The target is mitochondrial glutaredoxin-2 from Deuterostomia.

Target sequence: MGGNQSMEKARKDVIMNSQAAQFVQDKVKDNCVTVFSKSSCPYCKIAKRCLDDVGAKYESVELSDREDMSDIQDVLQAMTGERTVPQVFINGSCIGGGATTKMLHQEGRLRNLVQECGGIRQDGE

Starting minibinder, 71 residues: NIFKKLGEFKTKEDLEDYLDEMIEKALDRLLNSPERTRRSAERPERYPSRFYDEAIEQYEELMRAQGFFNQ

In silico complex, binder last:
Amino acid sequence: MGGNQSMEKARKDVIMNSQAAQFVQDKVKDNCVTVFSKSSCPYCKIAKRCLDDVGAKYESVELSDREDMSDIQDVLQAMTGERTVPQVFINGSCIGGGATTKMLHQEGRLRNLVQECGGIRQDGE
Amino acid sequence: NIFKKLGEFKTKEDLEDYLDEMIEKALDRLLNSPERTRRSAERPERYPSRFYDEAIEQYEELMRAQGFFNQ
């Protein structure tokens, strides 16, 4: 029987009921674009530059120096399957990390995704 | 080999800029490769960046040792 899978689901449920989980979910819900990021992170810089190139308004959640950094990364792993940064969320869904963001940008798709939830800067923003 | 060139960088930021550019060029080659696989395109961050932290740590140790001996 799937006892190991049942225990993993229970652990995931505990993580997703944490204060860190509420914080992550609020950020993702409240912003068209949210980037979970760390300092000294080349792919984080790549993701942010691609978003800047299309004029995206994005919320950057910097995990370096946060006491709850590991808790937030546990939540990200439970939500997306990946613990690493960057993780880029658009319109409530994780699109991937820095490489995926750049791939979408090169294909002309990144701007469209951000535009769908109204995340493109307007004049004077 | 970047580890043999660490002393050529005047600041940590100069090394970081060089590493950032090198990593992005490697990513561009991967994304433009006709043989790229879905898995490689989805997870390239792991591949080059494991040496990034090592290079920064060794640079900081090198600069600390040089400053120590020059005092």
């Amino acid at each position: 029987m799937g006892g190991n899978q049942s225990m993993e689901k229970a652990r995931k449920d505990v993580i997703m009921n944490s204060q860190a989980a509420q914080f992550v979910q609020d950020k993702v819900k409240d912003n068209c674009v949210t980037v979970f990021s760390k300092s000294s992170c080349p792919y984080c810089k790549i993701a942010k530059r691609c978003l800047d190139d299309v004029g995206a308004k994005y919320e950057s959640v910097e995990l370096s120096d946060r006491e709850d950094m590991s808790d937030i990364q546990d939540v990200l792993q439970a939500m997306t399957g990946e613990r690493t940064v960057p993780q880029v969320f658009i319109n409530g869904s994780c699109i991937g990390g820095g490489a995926t963001t750049k791939m979408l940008h090169q294909e002309g798709r990144l701007r469209n995704l951000v535009q769908e939830c109204g995340g493109i800067r307007q004049d004077g923003e | 080999n970047i580890f043999k060139k660490l002393g050529e960088f005047k600041t940590k930021e100069d090394l970081e800029d060089y590493l950032d550019e090198m990593i992005e060029k490697a990513l561009d080659r991967l994304l433009n490769s006709p043989e790229r696989t879905r898995r490689s395109a989805e997870r390239p961050e792991r591949y080059p960046s494991r040496f990034y932290d090592e290079a920064i740590e060794q640079y900081e140790e090198l600069m600390r040792a040089q400053g120590f001996f020059n005092q």

All structures and binding outcomes here are computed predictions, and none has been measured in an experiment.

## Variant 1: E24M

E24, in the binder's second helix, rests against target I46 and forms salt bridges with R49 and K102. With E24M, the variant ranks far worse than its parent, the best design so far, and cannot be placed reliably on the target. Methionine is uncharged, so the likely cost is the loss of both salt bridges.

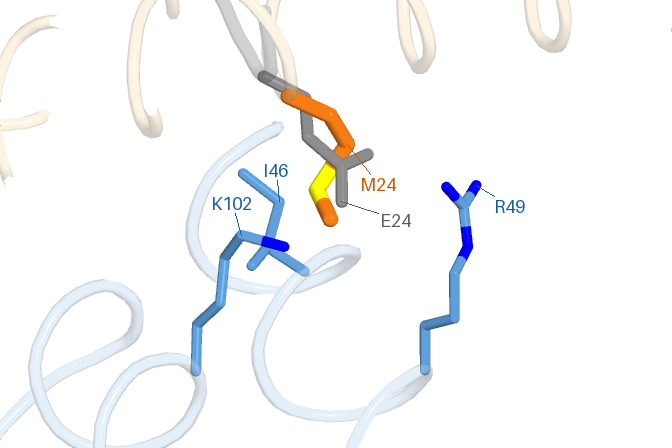
E24M, with the old side chain in gray, the new one in orange, and target I46, R49 and K102 in blue. The close-ups each come from a single predicted structure, whose polar contacts are dashed; a bond that most other predictions lack is treated as absent in the text.

## Variant 2: R43E

R43E reverses a charge in the binder's third helix, where R43 lies against target E82 in a salt bridge. This variant ranks far worse, and its binding mode is uncertain. A glutamate facing another glutamate probably turns attraction into repulsion.

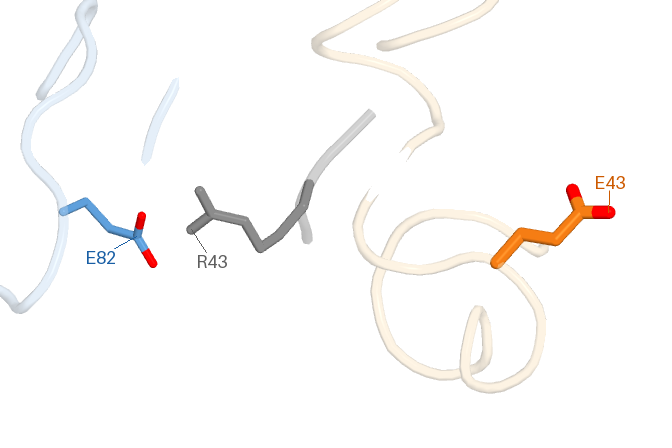
R43E overlaid on the parent's pose, beside target E82.

## Variant 3: Y52G

Further along helix 3, binder Y52 covers target S40 and P42. Removing its side chain with Y52G gives a design that ranks far worse. No dependable complex emerges, plausibly because glycine offers nothing to replace the ring's packing and also tends to loosen a helix.

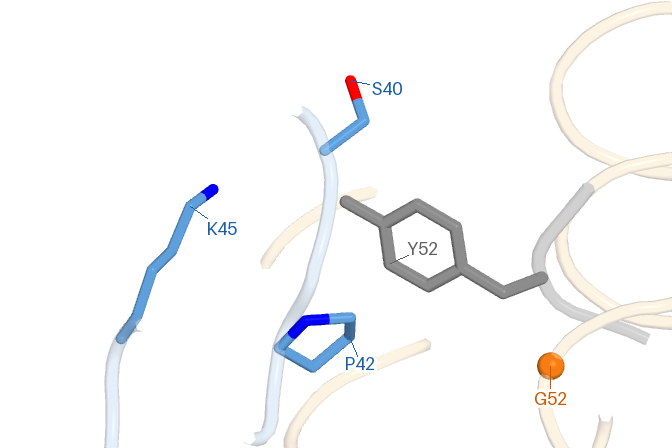
Y52G overlaid on the parent's pose, with target S40, P42 and K45.

## Variant 4: L27M

L27M swaps one hydrophobic residue for another in binder helix 2, where L27 nestles among target Y43, I46, A99 and K102. It ranks far worse. With no trustworthy pose to inspect, the cause is unclear, though branched leucine may fit this site better than the longer, more flexible methionine.

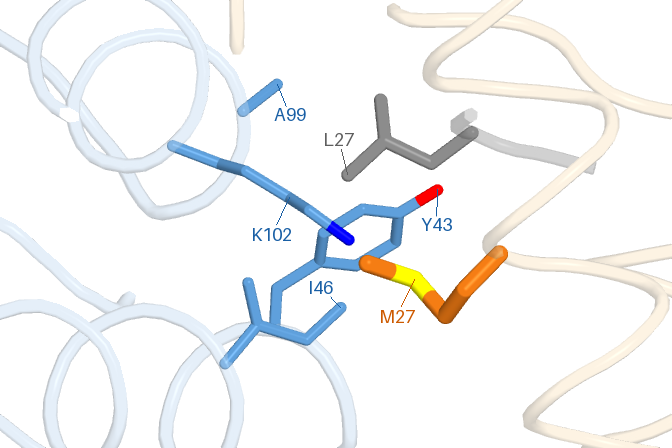
L27M overlaid on the parent's pose, among target Y43, I46, A99 and K102.

## Variant 5: P44L

Binder P44 sits in helix 3 and touches target A99. The P44L variant ranks far better and becomes the parent.

L44 itself only grazes target Y43, but contacts shift around it. Binder R36 now meets target M103, binder R38 hydrogen-bonds to the backbone of target I95, and binder E45 settles against target A99. Meanwhile, binder L27 and P48 leave target Y43, and binder R43 loses its packing against target E82. Proline restricts the backbone and lacks an amide hydrogen, so its removal probably lets the helix seat differently.

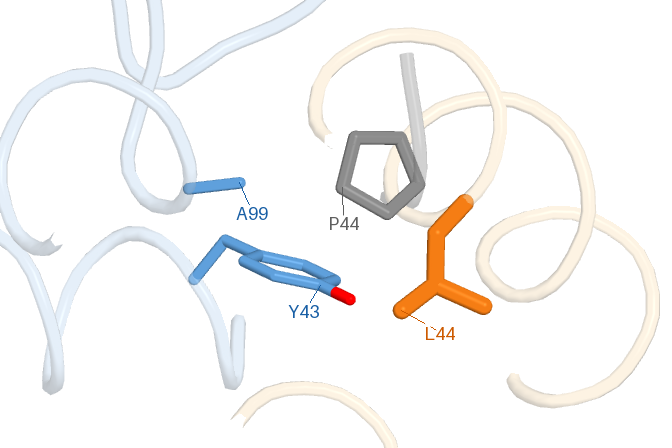
P44L with target Y43 and A99.

## Variant 6: I23Q and E45Y

Binder I23, in helix 2, lies against target P42 and Y43. Binder E45, in helix 3, touches target Y43, G97 and A99 and hydrogen-bonds to the backbone of G98 and A99. Together, I23Q and E45Y rank far worse, leaving no reliable pose. Glutamine brings a polar group to a hydrophobic contact, and tyrosine removes a carboxylate suited to backbone amides. Either or both could be responsible.

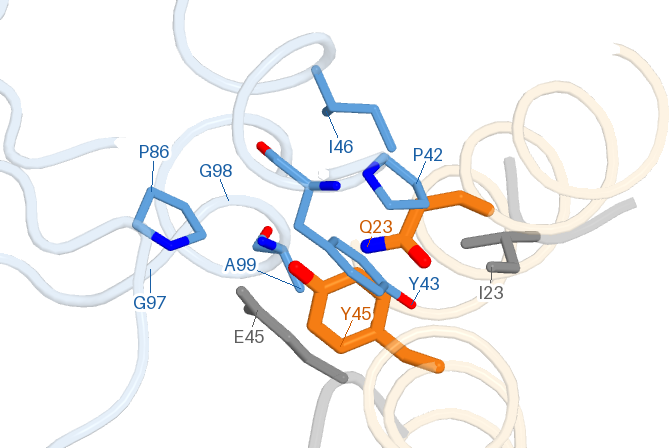
I23Q and E45Y overlaid on the parent's pose, near target P42, Y43, G98 and A99.

## Variant 7: E57A and Q66K

E57A and Q66K alter two residues in binder helix 3 that make no lasting contact with the target. The variant ranks about the same, and neither edit is kept. The new side chains also stay out of the interface, which probably explains the tolerance.

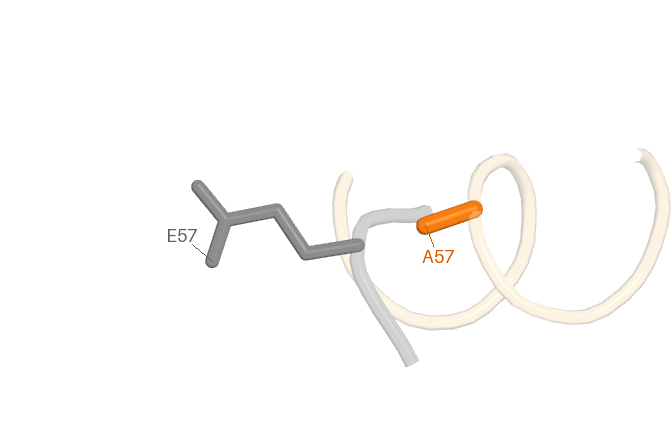
E57A, with no target residue near enough to be drawn.

## Variant 8: R38H and E45Y

In helix 3, binder R38 hydrogen-bonds to the backbone of target I95 and leans on M103, while binder E45 holds the target backbone at G98 and A99. Combining R38H with E45Y ranks far worse.

H38 touches target T100 and M103, and Y45 touches only target Y43. The backbone hydrogen bonds are gone at both positions, suggesting that ring packing cannot replace them, although each edit's share is unknown.

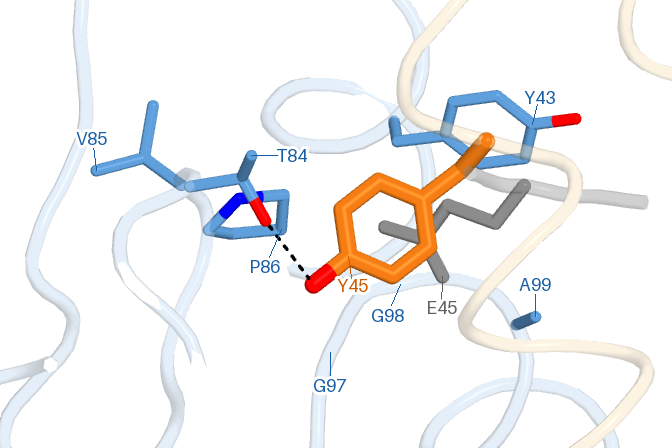
E45Y with target Y43, G97, G98, A99 and their neighbors.

## Variant 9: E24I and E45N

E24I and E45N replace two binder glutamates, the first paired with target R49 and K102, the second bonded to the backbone of target G98 and A99. The result ranks far worse and has no well-defined placement. Since E24M was damaging alone, the missing charge at position 24 may be explanation enough, and the effect of E45N remains unresolved.

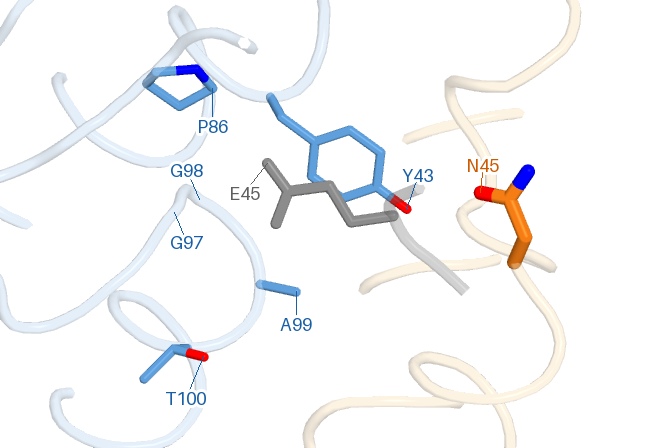
E45N overlaid on the parent's pose, near target Y43, G97, G98 and A99.

## Variant 10: E16Y

Binder E16, in helix 2, makes a hydrogen bond to S40 in a target loop. With E16Y, the design ranks far worse. The modelled complex is too uncertain to read, but a bulky ring may be unable to fit here while preserving that bond.

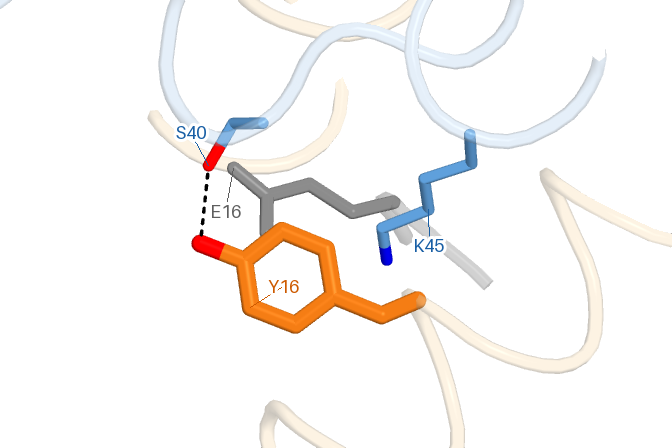
E16Y with target S40 and K45.

## Variant 11: E16Q and P48M

E16Q changes the same partner of target S40, and P48M replaces a proline in binder helix 3 that has no consistent target contact in the parent. The pair ranks better, and both edits carry forward.

Q16 keeps the hydrogen bond to S40, which evidently needs no charge, while M48 reaches target Y43. The added hydrophobic contact and the removal of another helical proline are plausible benefits, but neither edit is tested alone.

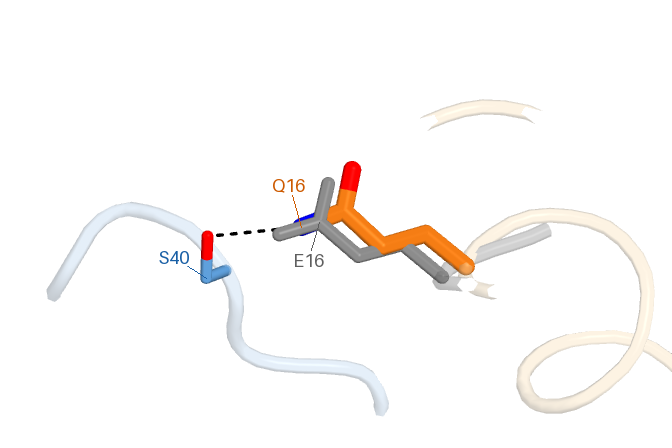
E16Q beside target S40.

## Variant 12: Y52F

Y52F removes the hydroxyl from the binder ring that covers target S40 and P42. It ranks level with the parent and is not adopted. F52 keeps both contacts. Read alongside Y52G, this suggests that the ring does the work and the hydroxyl adds little.

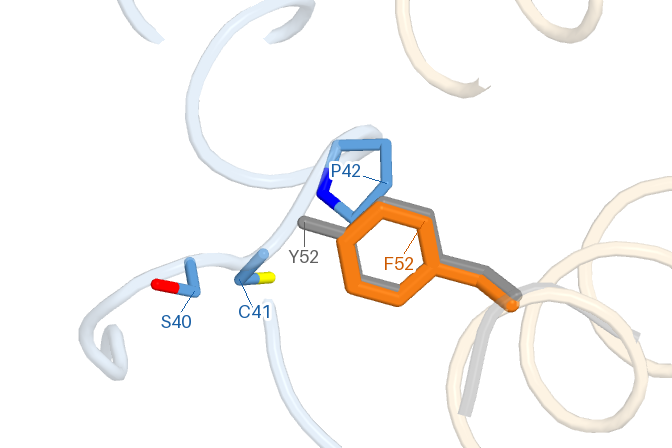
Y52F with target S40, C41 and P42.

## Variant 13: D28P and R36K

Binder D28, in helix 2, forms a salt bridge with target K102. R36, in a binder loop, lies against target M103, hydrogen-bonds to its backbone and to Q106, and pairs with E107. The variant carrying D28P and R36K ranks far worse.

Neither new residue holds on to the target, and fresh contacts from binder R38 to target M103 and binder E42 to target T100 do not compensate. Proline removes a charge and may distort the helix, while lysine lacks arginine's broad array of hydrogen-bond donors. Both may contribute.

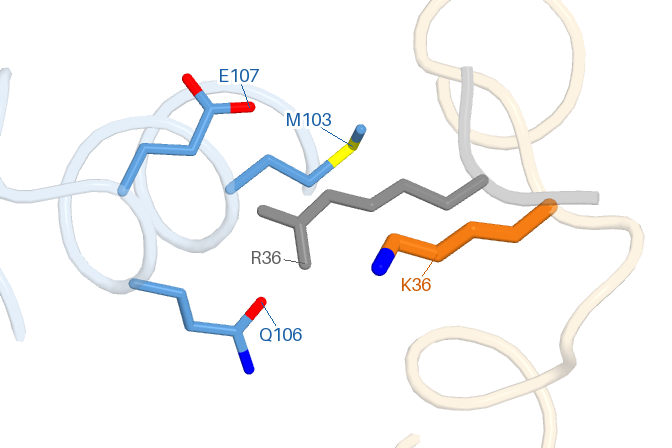
R36K with target M103, Q106 and E107.

## Variant 14: L31D

Binder L31, in helix 2, fits against K102, M103 and Q106 on a target helix. L31D ranks far worse.

D31 gains a salt bridge to target K102 but gives up leucine's packing. Nearby, binder L27 trades target I46, A99 and K102 for Y43, and binder E42 gains a hydrogen bond to target T100. The new polar contacts seem a poor exchange for the hydrophobic packing lost along helix 2.

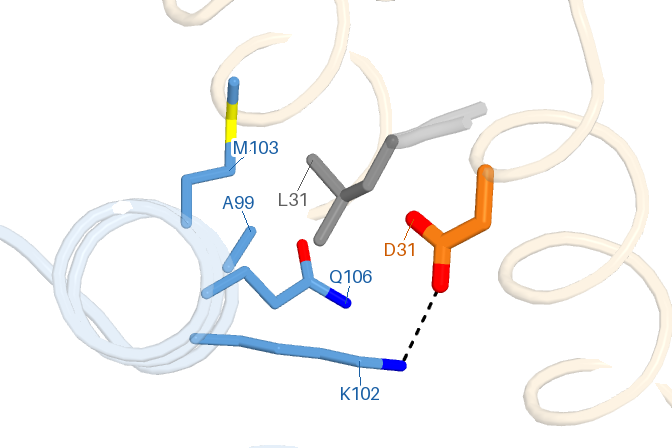
L31D with target A99, K102, M103 and Q106.

## Variant 15: L44E

L44E puts a charge where binder L44 only brushes target Y43. The ranking is essentially unchanged, and the parent keeps leucine. E44 makes the same glancing contact. That such different side chains serve equally well supports the idea that P44L helps mainly by removing proline.

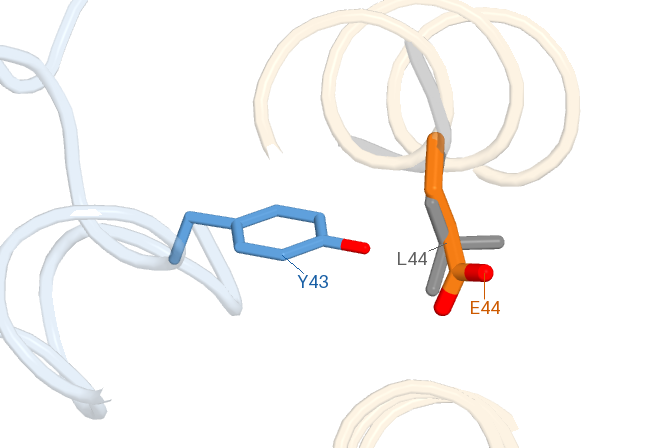
L44E beside target Y43.

## Variant 16: R36H and E45N

Binder R36 engages target M103, Q106 and E107, and binder E45 engages target Y43 and the stretch from G97 to A99. With R36H and E45N, the design ranks far worse.

H36 retains only its packing against M103. N45 loses touch with G97 but still meets Y43 and A99 and keeps the backbone hydrogen bonds. This points toward the lost polar network at position 36, though a neutral amide at 45 may also accept hydrogen bonds less well than a carboxylate.

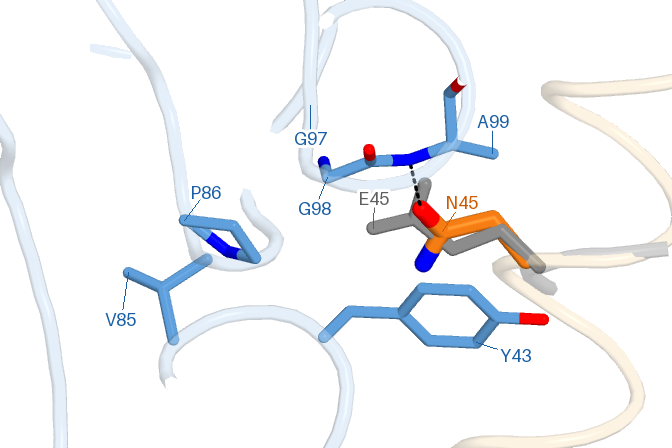
E45N with target Y43, V85, P86, G97, G98 and A99.

## What this target wants

The best design overall is variant 11, which carries E16Q, P44L and P48M. It ranks far better than the start, and its interface is predicted with confidence.

Final sequence: NIFKKLGEFKTKEDLQDYLDEMIEKALDRLLNSPERTRRSAERLERYMSRFYDEAIEQYEELMRAQGFFNQ

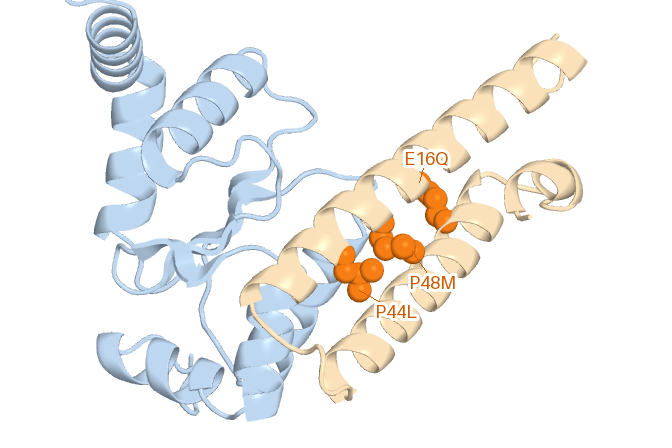
The final complex, with the target in pale blue, the binder in pale orange and the side chains changed from the start as orange spheres.

Along binder helix 2, the predictions favor acidic residues flanking branched hydrophobic ones. D20, E24 and D28 meet the target's basic K45, R49 and K102, while I23, L27 and L31 cover the surface from target P42 and Y43 across to M103. Single edits argue against methionine at 24 or 27 and aspartate at 31. The evidence for I23 and D28 comes from paired edits, and D20 is untested. At position 16, the predictions favor glutamine or glutamate over tyrosine as a partner for target S40.

In the binder's loop and helix 3, they favor arginine at 36 for target M103, Q106 and E107, arginine at 38 for the backbone of target I95, and glutamate at 45 for the backbone of target G98 and A99, although these positions are only edited in pairs. Binder A41 against target A99 and binder R46 paired with target E82 are further, untested contacts. Methionine at 48 suits target Y43, and either tyrosine or phenylalanine at 52 covers target S40 and P42, where glycine should be avoided. Binder positions 57 and 66 tolerate the changes tried, and position 44 accepts leucine or glutamate. Across both interface helices, the predictions favor leaving proline out, most clearly at 44.